The target was the carrier domain-containing protein from the Rhizobium/Agrobacterium group.

Target sequence: MEIGLIKDALTQGINDNFGILIADDNAGIPFRQISELNFDSLRALEFVEMVEILFDFRIDLYSDDVQTNFRDLNTLALLCKRKLDDAAVFTRA

Starting binder sequence: SERTRETLARGIQFIADQNDPELFPSILEEIRRREANALPAYRLLREIAEEKIESAPTEEVRRRLERLYRLAEEAIREERRRLA

Predicted structure:
């Protein structure tokens, strides 16, 4: 899946789950700095759940470095792309 | 939900492993701010802590989970008084 489609799915998911629309111009703003998102420890876990549902993969809180990769829309999209690309390789193998 | 419970349980285990004792009080306060009635969430945290205590891999992790259990019990008592 291309990174642009991943970002679109994440944007839609964030809007559907939390009622917040993150414009593409704001994709680099840390979630913690978006006051409407109230991005605390519990919201981060809600984001993990959302991502697992959206893309049908499992987030490992340790090896996926959630504290670093759940920073903003861009970093989260890159994590999701890596996991989807890895899943595609294993399926072919 | 069961999936939400599992996600929370994974988060609690991760926090216990990190040896960061201030994260548990912070989570309880986050719940307090978000919920008009926080009792269901506090009771869920207590239940998860109790379950994880029985399977804790080390004494240090067990001790941190026991702290979460005590914090959740105090939060339950405080919320009952507030809602009364």
């Amino acid at each position: 899946m291309e990174i642009g489609l991943i970002k679109d799915a994440l944007t839609q998911g964030i809007n559907d789950n939390f009622g917040i629309l993150i414009a593409d111009d704001n994709a680099g703003i840390p979630f913690r700095q978006i006051s409407e998102l109230n991005f605390d420890s519990l919201r981060a876990l809600e984001f993990v759940e959302m991502v697992e549902i959206l893309f049908d993969f499992r987030i490992d809180l340790y090896s996926d470095d959630v504290q670093t990769n759940f920073r903003d829309l861009n970093t989260l999209a890159l994590l999701c792309k890596r996991k989807l690309d890895d899943a595609a390789v294993f399926t072919r193998a | 939900s069961e999936r939400t419970r599992e996600t929370l349980a994974r988060g609690i285990q991760f926090i216990a492993d990190q040896n960061d004792p201030e994260l548990f009080p912070s989570i309880l306060e986050e719940i307090r701010r978000r919920e008009a009635n926080a009792l269901p969430a506090y009771r869920l945290l207590r239940e998860i802590a109790e379950e994880k205590i029985e399977s804790a891999p080390t004494e240090e992790v067990r001790r941190r989970l026991e702290r979460l259990y005590r914090l959740a019990e105090e939060a339950i008592r405080e919320e009952r008084r507030r809602l009364a």

All structures and binding effects were predicted by computation, not measured by experiment.

When the binder mutations R3→P, R10→E and R33→G were modeled, the complex was greatly destabilized relative to the starting design, which remained the reference. No reliable binding pose emerged. Binder R3 had rested against target E49 and I53, and R10 had formed a salt bridge with target E52, while R33 had no lasting contact. Glutamate at position 10 may have repelled E52, and proline and glycine can both weaken helices.

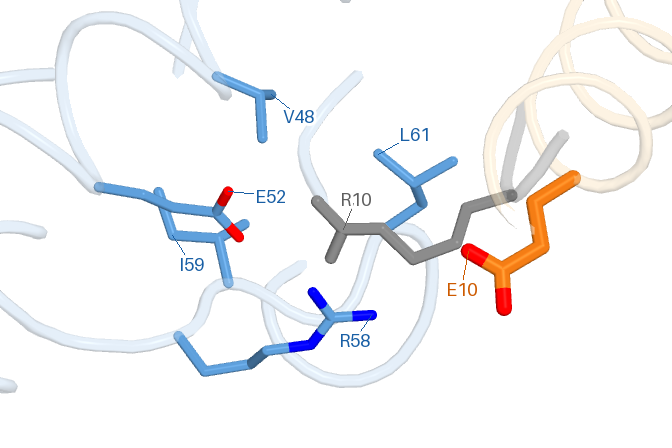
R10→E near target E52, R58 and I59, with the old side chain in gray, the new one in orange and target residues in blue. Here and below, any dashes link polar atoms that lie close in one sampled model; some don't hold up in repeat predictions, and the text doesn't count them.

Once R3→E, F14→D and I31→L were introduced, the binder was predicted to be much weaker, and its placement became uncertain. Binder F14 had lain against target L61 and Y62, a largely hydrophobic surface that probably suited aspartate poorly. E3 may also have repelled target E49, and L31 reshaped a side chain that had touched target L42.

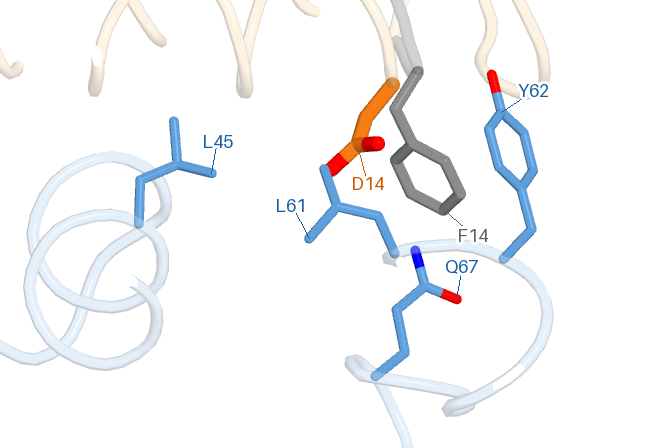
F14→D, overlaid on the reference pose, with target L61, Y62 and Q67.

The binder bearing T4→F, E6→R and E30→W was predicted to stick to the target less well than the reference. It had no dependable pose, but the old contacts suggested why. Phenylalanine lacked the hydroxyl that T4 had offered target E49, arginine reversed the charge paired with target R58, and tryptophan replaced a carboxylate that had accepted hydrogen bonds from the backbone of target S41 and L42.

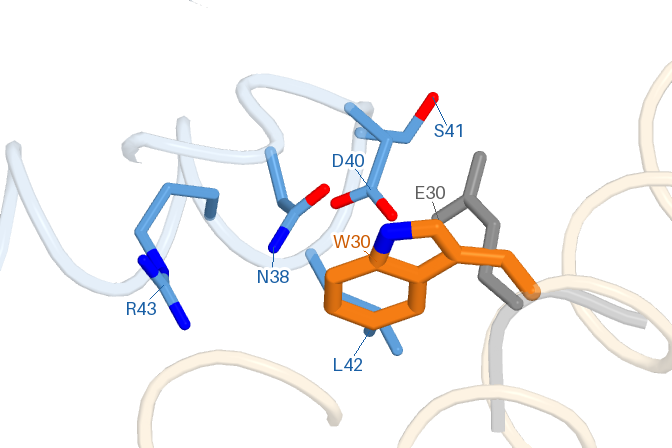
E30→W, overlaid on the reference pose, with target D40, S41 and L42.

Predicted affinity for the variant with F14→Y, I27→V and E30→Y was severely compromised. The model could not place this binder with confidence. Y14 added a hydroxyl near target L61 and Y62, V27 shortened a side chain that had met target S41 and L42, and Y30 put a ring at a hydrogen-bonding site. Any of these could have contributed.

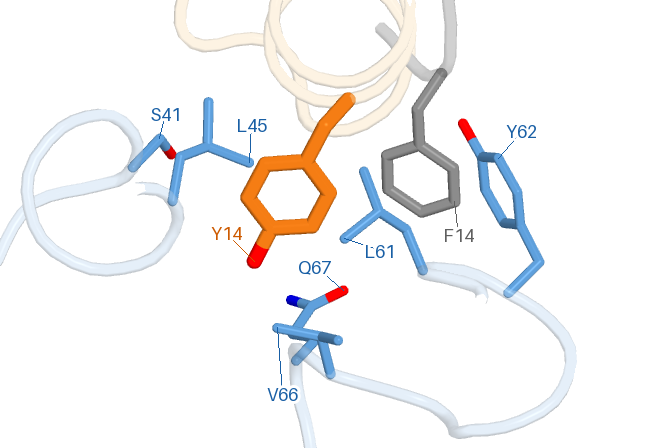
F14→Y beside target L61, Y62 and Q67.

In the next variant, F14→D and R34→K rendered the modeled binder far less sticky toward the target, with no clear pose. Binder R34 had formed salt bridges with target D40 and E46. Lysine kept the charge but lacked the broad guanidinium group that can span neighboring carboxylates. Its effect could not be separated from the loss of the aromatic ring at position 14.

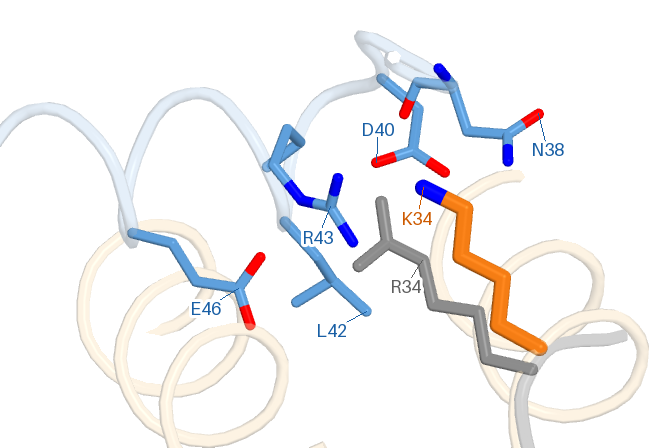
R34→K, overlaid on the reference pose, with target D40, L42 and E46.

When D20→L and I31→Y were modeled, the complex was greatly stabilized, and this variant became the reference. Binder loop residue D20 had made no steady contact, whereas L20 grazed target Q67. Y31 lay against target L42 as isoleucine had, perhaps covering it better with its broad ring. Elsewhere, binder Q18 came to rest on target Y62, while D17 lost its hydrogen bond to that residue. These modest changes did not fully explain so large a gain, and neither mutation could be credited alone.

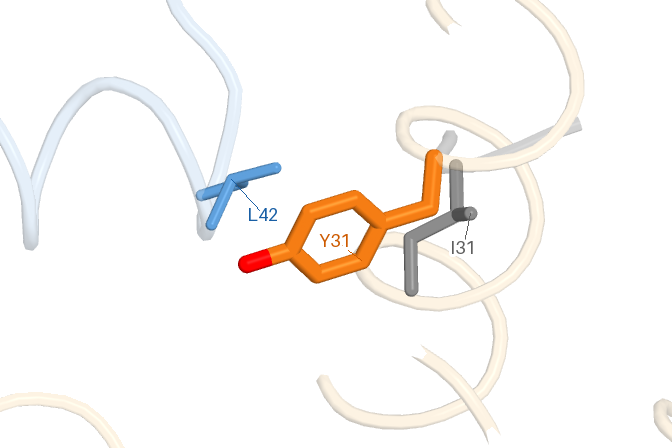
I31→Y beside target L42.

Once T7→Y and E30→W were introduced into this new reference, predicted binding became much weaker. No convincing pose was found. The small binder residue T7 had sat against target L45, and E30 against target D40 and L42. Large aromatic side chains may have crowded these sites and held the helices away from the target.

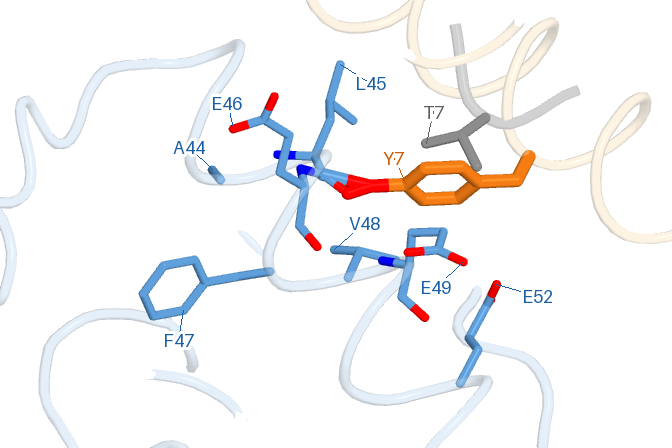
T7→Y among target L45, V48 and E49.

The binder bearing F14→L, I27→Y and Y31→W was expected to stick far less well than the reference, and its position was unresolved. F14 had contacted target L61, Y62 and Q67, and leucine kept the hydrophobic character without the flat ring. Positions 27 and 31 both grew beside target L42, so a poor fit in shape was plausible at either patch.

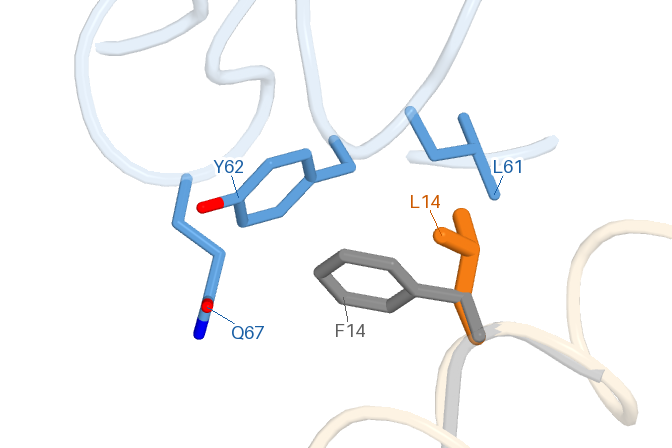
F14→L, overlaid on the reference pose, with target L61, Y62 and Q67.

For T7→R, L20→D and E30→Q, computed affinity was sharply reduced. Without a trustworthy pose, the cause could only be inferred. R7 brought a long, charged side chain to the site beside hydrophobic target L45, and D20 removed the leucine that had brushed target Q67. Q30 was the mildest change in shape, exchanging a carboxylate for an amide.

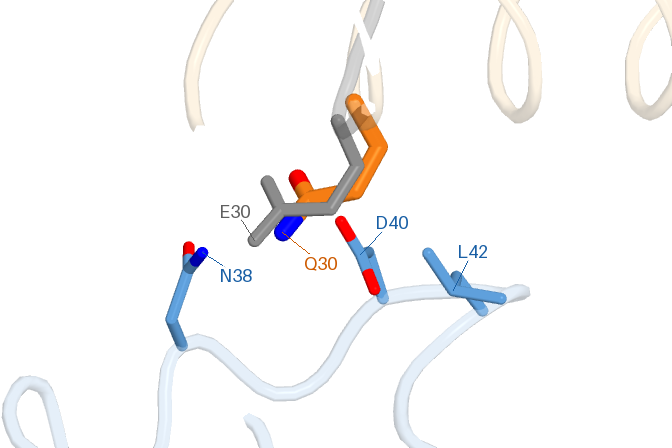
E30→Q, overlaid on the reference pose, with target N38, D40 and L42.

Together, L8→F, Q18→R and E30→M made the binder much less sticky in the prediction, which gave no settled arrangement. Binder L8 had only skimmed target L42 and L45, Q18 had leaned on target Y62, and E30 had adjoined target D40 and L42. Added bulk at position 8, new charge at 18 or lost polarity at 30 could each have been costly.

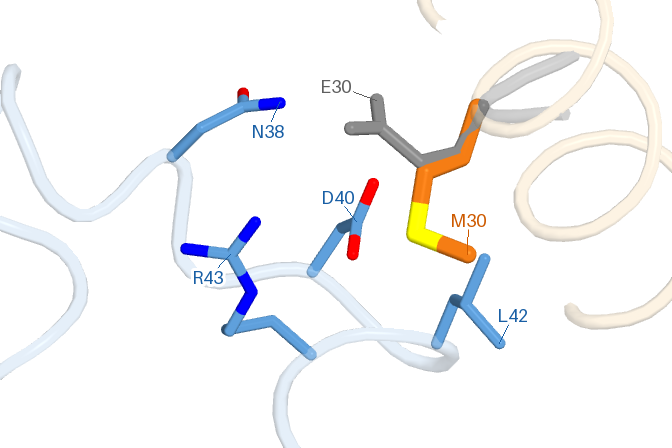
E30→M, overlaid on the reference pose, with target D40, L42 and R43.

When E30→Q, A49→I and R67→E were modeled, the stability of the complex was essentially unaffected, and the reference was kept. Binder Q30 replaced a like-charge approach to target D40 with a hydrogen bond and still lay against target L42. Binder positions 49 and 67 had no steady target contact before or after. The contacts did not explain why this apparently better chemistry brought no net gain.

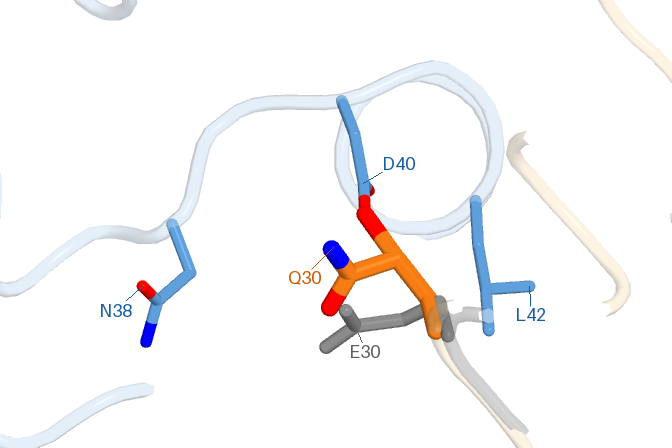
E30→Q beside target N38, D40 and L42.

Once R3→H, E30→Q and P57→K were introduced, the binder was predicted to be much tighter, and it became the reference. H3 retained the packing against target E49 and I53 and added a hydrogen bond to target E52. This time Q30 formed hydrogen bonds with target S41 and the backbone of target L42, while K57, like the proline before it, made no lasting contact. Binder T7 extended its packing to target V48 and E49, and D17 regained its hydrogen bond to target Y62, although I27 eased away from target S41. The new hydrogen bonds probably helped, but Q30 had already appeared without benefit, so the gain belonged to the combination.

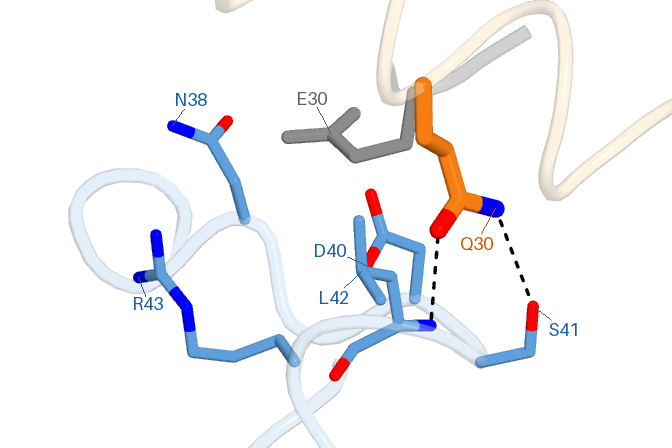
E30→Q beside target D40, S41 and L42.

The binder bearing D17→E, L20→I and R34→G was predicted to hold the target far more weakly than the new reference. G34 lost the salt bridges to target D40 and E46 and the packing against target L42. E17, though only slightly longer than aspartate, no longer engaged target Y62, and the packing of binder T7 and R10 also thinned. Since I20 still grazed target Q67, positions 17 and 34 were the likelier causes.

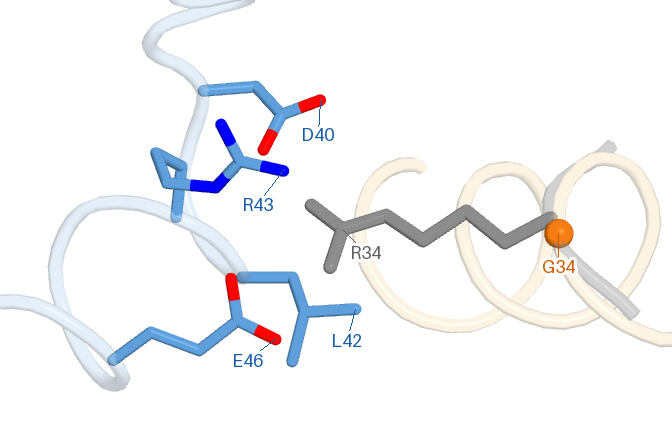
R34→G near target D40, L42, R43 and E46.

Predicted affinity with R10→F, F14→T and I27→K was heavily compromised, and no pose could be assigned reliably. Phenylalanine could not reproduce the salt bridge from R10 to target E52, nor offer a side-chain hydrogen bond to the backbone of target I59. Threonine presented much less surface to target L61 and Y62, and K27 added charge near target S41. Several adjacent contacts had probably failed together.

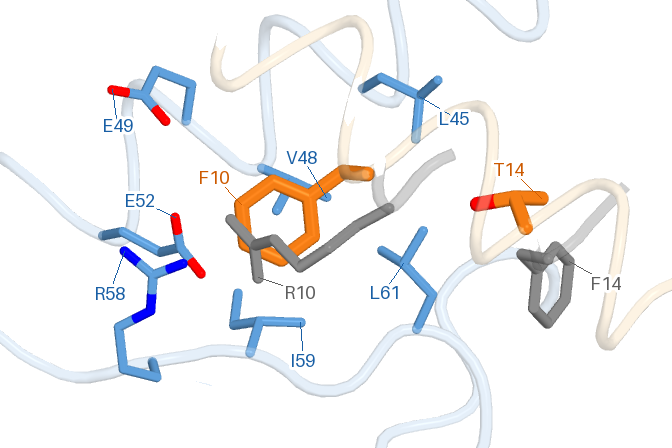
R10→F and F14→T with target E52, R58, I59 and L61.

In the model, H3→R, E6→R and R80→E left the binder far less sticky toward the target. R3 still touched target E49 and I53 but lacked the hydrogen bond to target E52, and R6 lost the salt bridge to target R58. Binder T4 also lost its hydrogen bonds to target E49, and T7 its contact with target V48, suggesting that the start of the first helix had loosened. Renewed packing of I27 against target S41 and L42 did not compensate. Position 80 had no steady contact in either form.

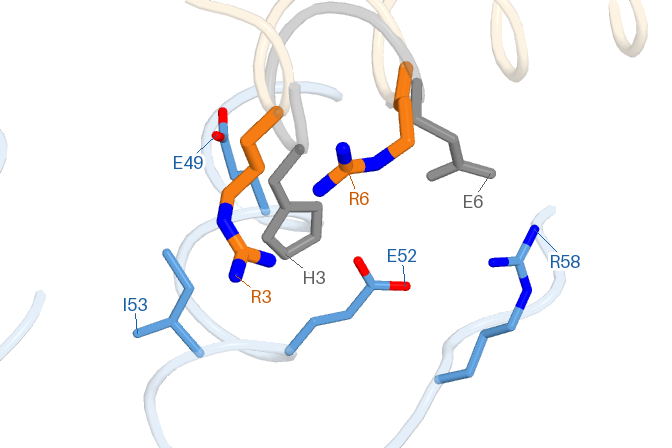
H3→R and E6→R with target E49, E52, I53 and R58.

When L8→M and I27→R were modeled, the complex was strongly destabilized and had no well-defined pose. Binder L8 and I27 had made only glancing contact with target L45 and S41, respectively, so lost contacts did not account for the size of the effect. Arginine may have been unwelcome near target L42 and R43, or the mutations may have disturbed the binder's own packing.

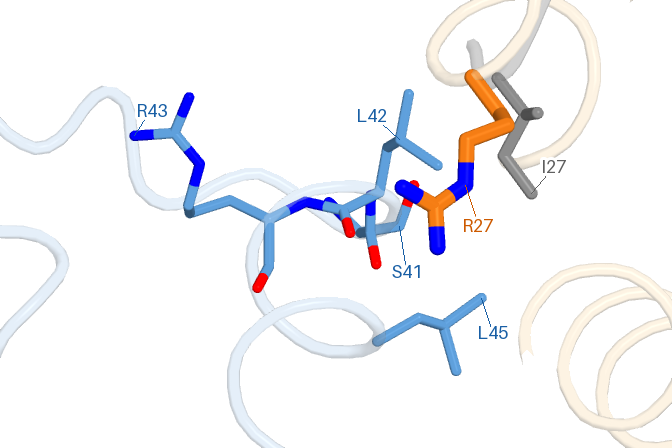
I27→R, overlaid on the reference pose, with target S41, L42 and R43.

Once T4→E, F14→D and Q30→M were introduced, the binder became much weaker in the computation and could not be placed securely. E4 put a negative charge where threonine had bonded to target E49, D14 again removed the ring beside target L61 and Y62, and M30 lacked the amide that had engaged target S41 and L42. Each was a plausible mismatch.

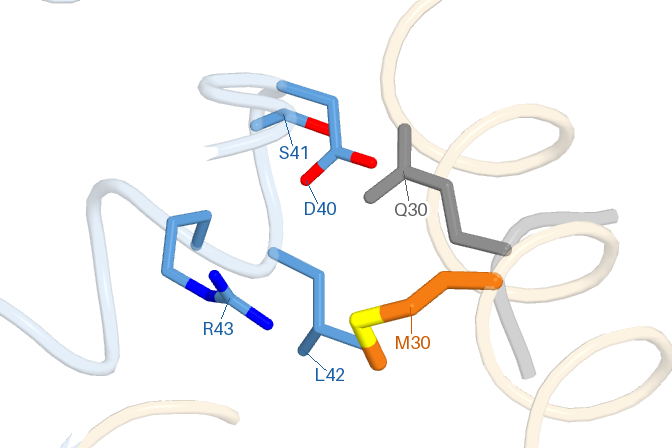
Q30→M, overlaid on the reference pose, with target D40, S41 and L42.

The best design overall therefore carried R3→H, D20→L, E30→Q, I31→Y and P57→K. It was predicted to bind far better than the starting design, with a confidently modeled interface.

Final binder sequence: SEHTRETLARGIQFIADQNLPELFPSILEQYRRREANALPAYRLLREIAEEKIESAKTEEVRRRLERLYRLAEEAIREERRRLA

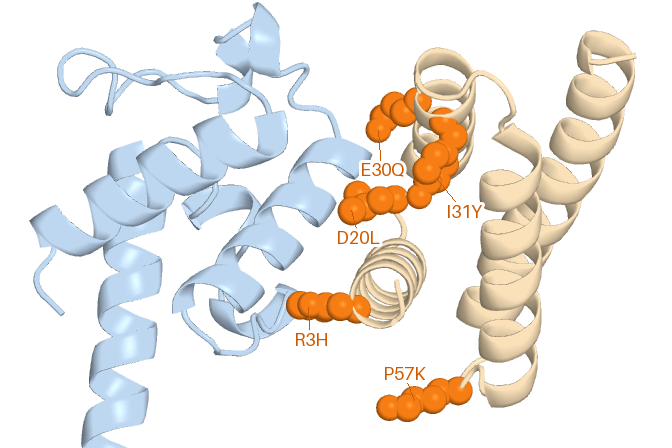
The whole final complex, with the target in pale blue, the binder in pale orange and side chains that differ from the start as orange spheres.

The predictions favored an interface carried by the binder's first two helices. On the first, they favored polar partners for the target's charged residues: H3 and a positive R10 for target E52, a hydrogen-bonding T4 for target E49, and a negative E6 for target R58. A small T7 fitted against target L45, V48 and E49. Farther along, the aromatic F14 covered target L61, Y62 and Q67, and the short D17 bonded to Y62.

On the second helix, the predictions favored surrounding target L42 with a neutral amide at position 30, tyrosine at 31 and arginine at 34, the last also pairing with target D40 and E46. Leucine at loop position 20 and lysine at 57 accompanied the gains but made little or no contact.

The predictions disfavored variants that reversed the charge at 6 or 10, replaced F14 or R34, enlarged T7, put positive charge at 27, or placed an aromatic residue or methionine at 30. Because every variant combined mutations, these preferences were inferences about individual positions, best supported where a specific contact was seen to form or disappear.